# Mutating an antibody Fv against proteinase inhibitor I78

The starting design is an antibody Fv that sits across a helix and the neighbouring loops and strands of proteinase inhibitor I78 from Amnibacterium. Every structure and outcome here reflects a model's prediction of the interface, not a lab measurement.

Target: MTSDPRTWAAEHSAALVGLPSAAAEQEVEDAGLRPRIAGPDVVLTLEYRPDRITLVTDRAGLVTEVVPG

Starting design: VH: EVQLVQSGAEVKKPGASVKVSCEASGYDSTNLLVNWVRQATGQGPEWMGWMVLGTGHTGYAQKFQGRVTLTGDTSISTAYMELSSLRSEDTAVYYCARLGPLDGDYRYYIADLWGRGTLVTVSS VL: DIVMTQSPSILSASVGDRVTITCRASQTISNNLAWYQQKPAEAPKLLIYKASNLLSGVPSRFSGSGSGTEFTLTISSLQPDDFGIYYCQQNHRMRFNFGQGTKVEIK

Numbering is sequential along each chain, not by an antibody scheme. Binder residues carry VH or VL, and all others belong to the target.

At the centre, the target's Pro20 is surrounded by VH Leu33, VH Trp50, VH Val52, VH Tyr109 and VL Met94. VH His57 lies along the loop leading into that proline, while VH Tyr106 reaches Pro40 and Arg59. On the helix, VH Arg107 pairs with Glu25 and VL Arg93 with Glu29. Each mutant is compared with its parent, the best design up to that point.

## Glutamine in place of VH Val52

Predicted affinity falls with glutamine. The valine, in CDR-H2, rests against Pro20 and Leu62, where a longer, polar side chain probably fits poorly. The mutant has no reliable pose to confirm this.

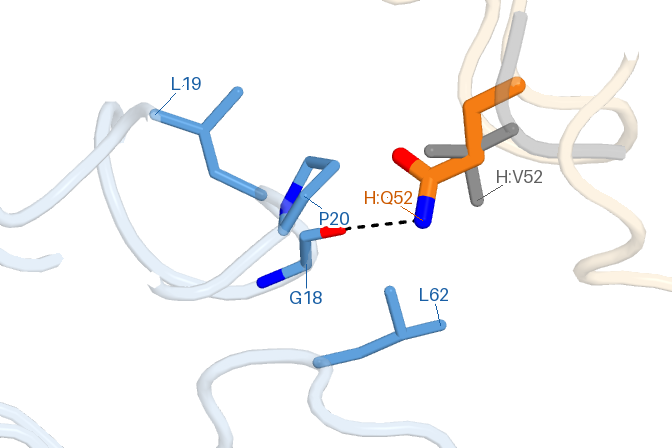
Glutamine (orange) in place of VH Val52 (gray), with the target's Leu19, Pro20 and Leu62 in blue. Throughout, dashed lines are the polar contacts of just the one model drawn; a bond that most other predictions lack is treated as absent in the text.

## Aspartate in place of VH Trp50, asparagine in place of VH Tyr106

This pair gives a large predicted loss. In the parent, the tryptophan covers Pro20, and the tyrosine lies against Gly39, Pro40, Arg59 and Gly61. Losing both rings may remove too much contact surface, though the mutant's placement is uncertain.

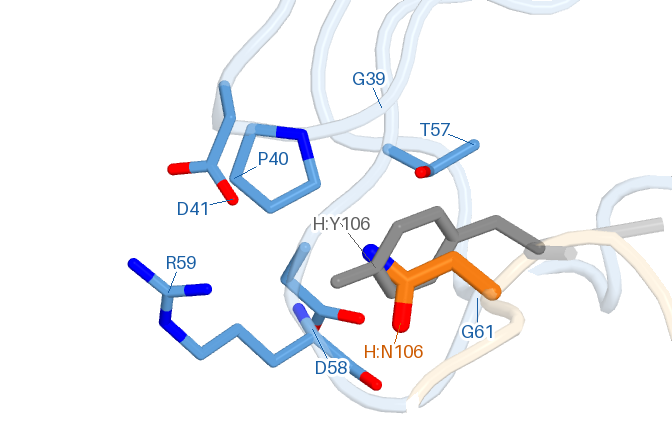
Asparagine in place of VH Tyr106, overlaid on the parent's pose near Gly39, Pro40 and Arg59.

## Tryptophan in place of VH His57, threonine in place of VL Met94

The mutant comes out behind in the prediction. Tryptophan keeps histidine's hydrogen bond to the Val17 backbone and adds contact with Ala15, but the shorter threonine no longer reaches Ala23. Elsewhere, VH Asn31 loses its bond to Asp58 and VH Arg107 leaves Ile37. Either mutation could be responsible.

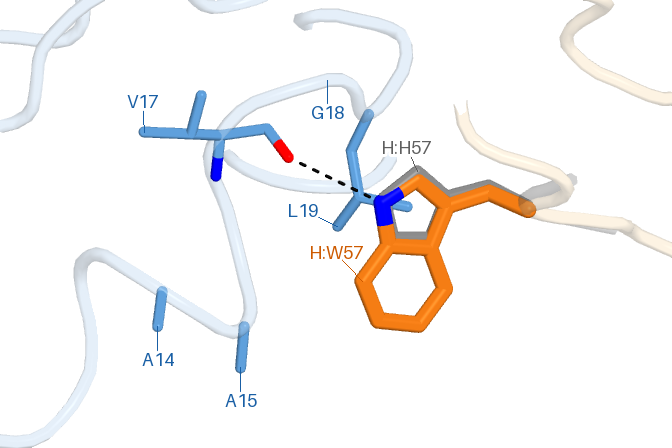
Tryptophan in place of VH His57, beside Ala15, Val17, Gly18 and Leu19.

## Arginine in place of VH Trp50, valine in place of VH Tyr106

Predicted affinity is about unchanged, so the parent stays. Arginine gives up tryptophan's contact with Pro20 and only grazes Ala23, while valine settles on Ala60 and Gly61. The Fv shifts, bringing VH Val52 and VH Thr55 onto Leu19, which may offset the missing rings.

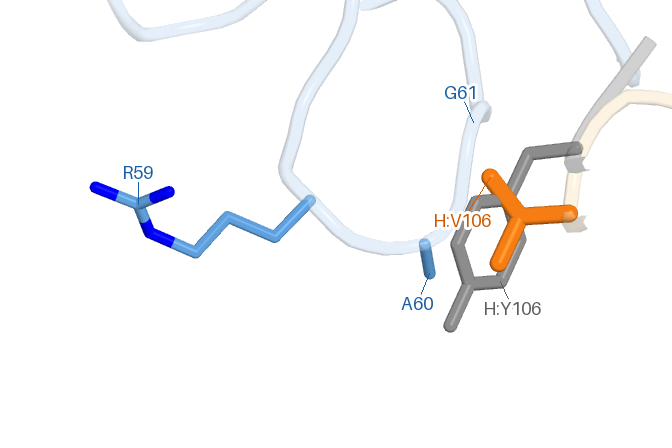
Valine in place of VH Tyr106 near Arg59, Ala60 and Gly61, with the parent overlaid on the mutant's pose.

## Lysine in place of VH His57

Lysine brings a predicted gain and is carried forward. Like histidine it lies along Gly18 and Leu19, but its hydrogen bond goes to the backbone of Ala15 instead of Val17. A flexible chain ending in an amine plausibly suits this loop's carbonyls. VH Thr55 also gains a bond to the Gly18 backbone, although VH Asn31 loses touch with Asp58 and Leu62.

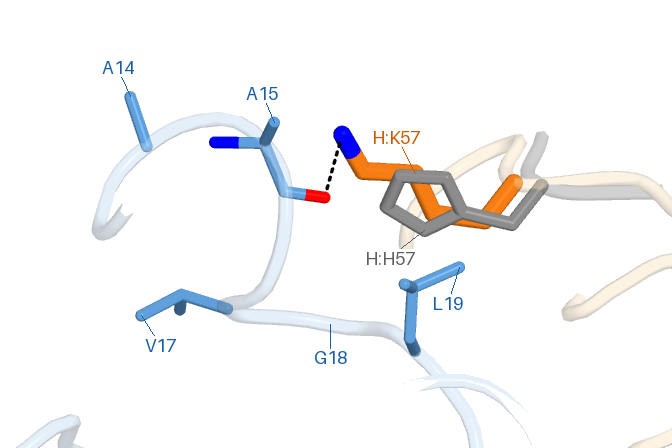
Lysine in place of VH His57, alongside Ala15, Val17, Gly18 and Leu19.

## Leucine in place of VH Trp50, alanine in place of VH Val52

Together these are expected to hurt badly. The parent's tryptophan touches Pro20 and Ala23, and its valine touches Pro20 and Leu62. No dependable pose emerges, but shrinking both probably leaves the proline poorly enclosed.

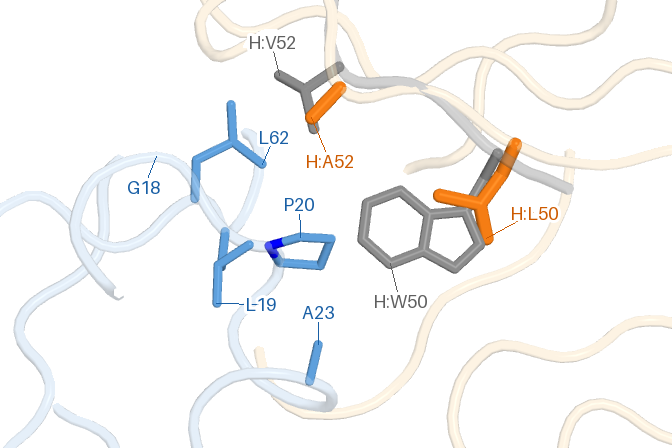
Leucine in place of VH Trp50 and alanine in place of VH Val52, around Pro20, Ala23 and Leu62.

## Leucine in place of VH Lys57

Leucine is a predicted loss. It still contacts Gly18 and Leu19 but cannot hydrogen bond to Ala15. VH Thr55 also lets go of Gly18, and VH Trp50 of Ala23. Nonpolar contact alone seems a poor substitute for lysine's polar tip.

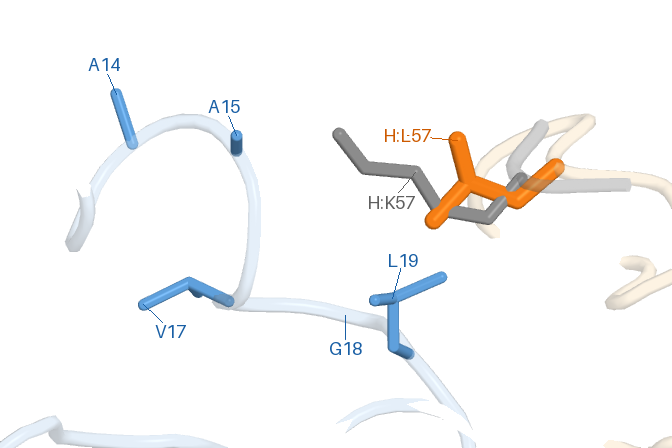
Leucine in place of VH Lys57, next to Ala15, Gly18 and Leu19.

## Leucine in place of VH Val52, isoleucine in place of VL Met94

Predicted affinity falls sharply. Both original residues border Pro20, and both replacements remain hydrophobic, so shape is the likely problem: leucine is larger than valine, and isoleucine branches where methionine does not. The mutant cannot be placed reliably, and neither mutation can be singled out.

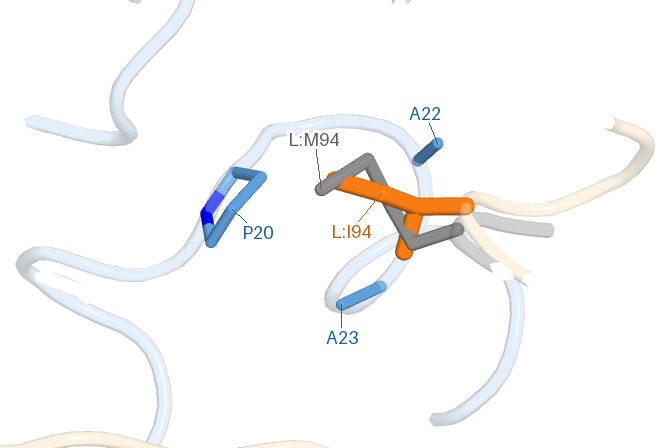
Isoleucine in place of VL Met94, facing Pro20, Ala22 and Ala23.

## Aspartate in place of VH Tyr109, lysine in place of VL Arg93

In the prediction, this pair comes out behind. The tyrosine touches Pro20 and Ala22 and hydrogen bonds to Ser21 and Gly61, whereas aspartate makes no lasting contact. Neighbouring VH Tyr108 picks up Pro20 and Gly61. Lysine preserves arginine's salt bridge to Glu29, though that does not show it is harmless.

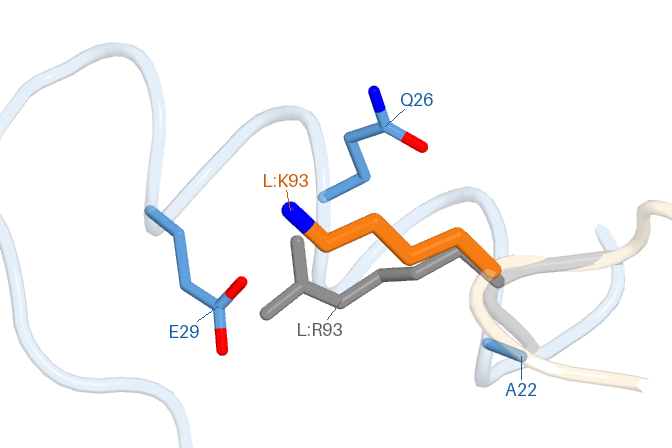
Lysine in place of VL Arg93, with Ala22, Gln26 and Glu29.

## Leucine in place of VH Lys57, tryptophan in place of VL Met94

The result is a large predicted loss. Leucine alone already forfeits the Ala15 bond, and the steeper drop suggests that tryptophan adds a cost. It may be too bulky for methionine's spot against Pro20, Ala22 and Ala23, but the pose is too uncertain to tell.

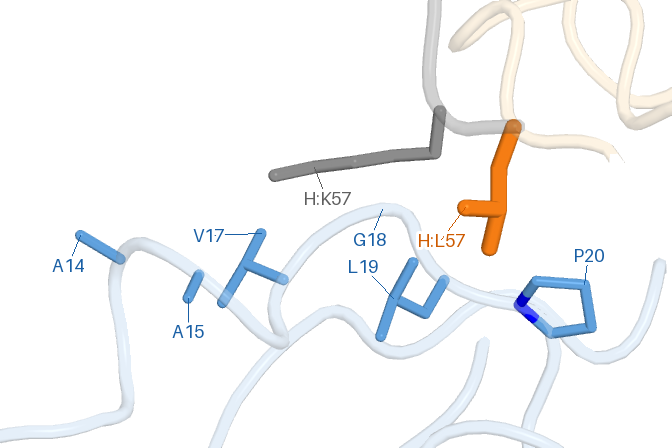
Leucine in place of VH Lys57, near Ala15, Gly18, Leu19 and Pro20.

## Valine in place of VH Pro101, asparagine in place of VH Arg107

Predicted affinity rises, and both CDR-H3 mutations join VH Lys57 in the parent. Valine touches Ala60 as proline did. Asparagine stays against Ile37 and trades the Glu25 salt bridge for a hydrogen bond, while VH Asn31 regains Leu62. These contacts do not clearly explain the gain or assign it to either mutation.

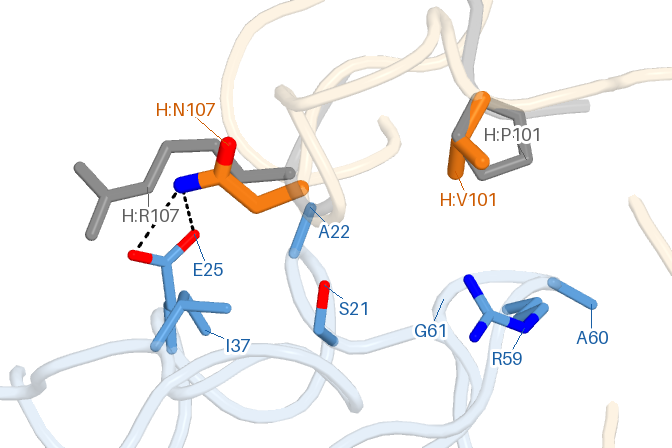
Valine in place of VH Pro101 and asparagine in place of VH Arg107, with Glu25, Ile37 and Ala60.

## Asparagine in place of VH Tyr109

Asparagine comes out about level in the prediction and is not kept. It retains the bond to the Ala60 backbone but loses tyrosine's contacts with Pro20, Ala22 and Gly61. The ring appears dispensable in this parent.

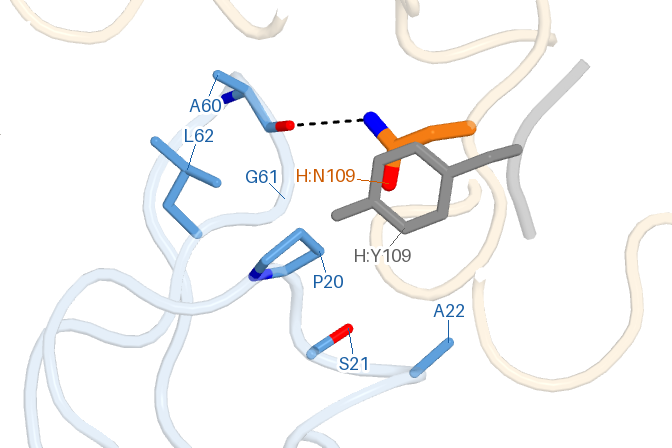
Asparagine in place of VH Tyr109, among Pro20, Ala22, Ala60 and Gly61.

## Lysine in place of VL Arg93

On its own, lysine is expected to hurt. In this parent, arginine forms salt bridges with both Glu25 and Glu29. Lysine keeps Glu29 and hydrogen bonds to Gln26 but misses Glu25, suggesting that the broad guanidinium group spans these acids better than an amine can.

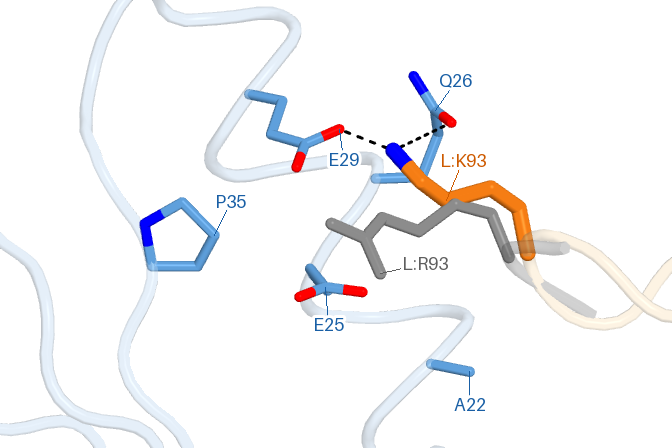
Lysine in place of VL Arg93, opposite Glu25, Gln26 and Glu29.

## Arginine in place of VH Val52, glycine in place of VH Lys57

This mutant falls far behind in the prediction. Arginine puts a long, charged side chain where valine meets Pro20 and Leu62, and glycine removes the side chain that reaches Ala15 and Leu19. Both are plausible causes, with no trustworthy pose to check them against.

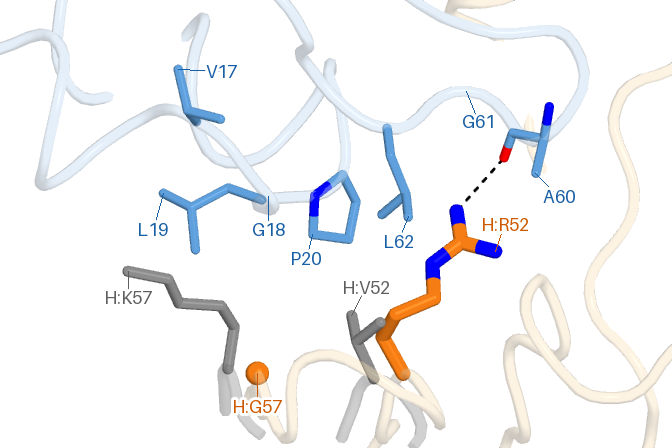
Arginine in place of VH Val52 and glycine in place of VH Lys57, by Leu19, Pro20 and Leu62.

## Asparagine in place of VH Tyr106, glutamine in place of VH Asn107

Predicted affinity falls with this pair. Glutamine preserves the contacts with Glu25 and Ile37. The new asparagine keeps the main-chain bond to Ser21 and adds a bond to Thr57, but loses tyrosine's packing against Gly39, Pro40, Arg59 and Gly61. That loss may matter here, without the shift that accompanied valine at this position.

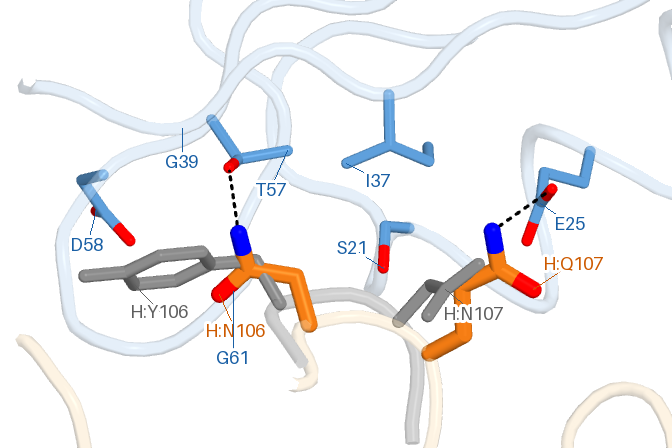
Asparagine in place of VH Tyr106 and glutamine in place of VH Asn107, with Ser21, Glu25, Ile37 and Thr57.

## Isoleucine in place of VH Leu33, phenylalanine in place of VH Tyr109

These mutations are expected to help, and both are kept. Isoleucine, in CDR-H1, holds Pro20 and also reaches Leu62. Phenylalanine keeps the ring against Pro20, Ala22 and Gly61 while giving up the backbone bonds to Ala60 and Gly61. VH Asn107 gains hydrogen bonds to Ser21 and the Ala22 backbone, and VH Val101 leaves Ala60. A closer fit around the proline may explain the gain, but the credit belongs to the pair.

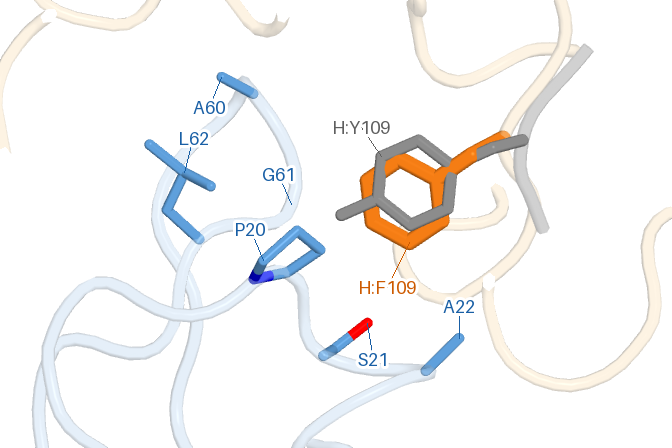
Phenylalanine in place of VH Tyr109, against Pro20, Ala22 and Gly61.

## The final design and what the target favors

That last mutant is the best overall, far ahead of the start in the prediction and with a confidently modelled interface. It carries VH Ile33, VH Lys57, VH Val101, VH Asn107 and VH Phe109.

Final design: VH: EVQLVQSGAEVKKPGASVKVSCEASGYDSTNLIVNWVRQATGQGPEWMGWMVLGTGKTGYAQKFQGRVTLTGDTSISTAYMELSSLRSEDTAVYYCARLGVLDGDYNYFIADLWGRGTLVTVSS VL: DIVMTQSPSILSASVGDRVTITCRASQTISNNLAWYQQKPAEAPKLLIYKASNLLSGVPSRFSGSGSGTEFTLTISSLQPDDFGIYYCQQNHRMRFNFGQGTKVEIK

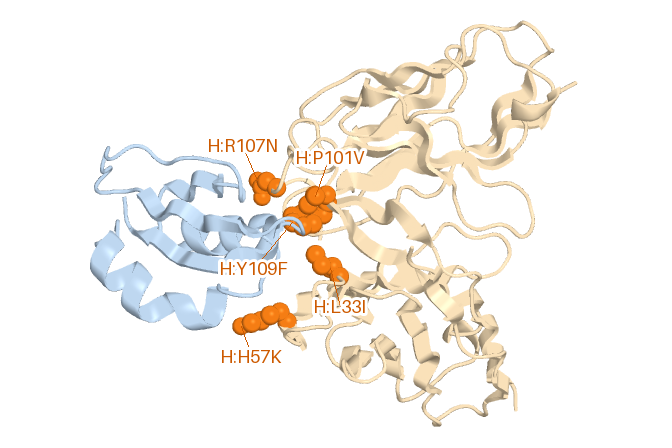
The final complex, with the target pale blue, the binder pale orange and the mutated side chains as orange spheres.

The predictions favor a fitted hydrophobic collar around Pro20, formed by VH Ile33, VH Trp50, VH Val52, VH Phe109 and VL Met94. Around it they favor polar side chains with suitable reach: VH Lys57 for the Ala15 backbone, VH Asn107 for Ser21 and Glu25, and VL Arg93 for both Glu25 and Glu29. VH Tyr106 adds aromatic cover over Pro40 and Arg59.

They argue against replacing VH Val52 or VL Met94, since every mutant that does so comes out behind, though most carry a second mutation. Also disfavored are leucine in place of VH Lys57 and lysine in place of VL Arg93. Removing the rings of VH Trp50 and VH Tyr106 is risky, breaking even only with a shifted pose. Against this target, even a conservative swap needs checking for shape and reach.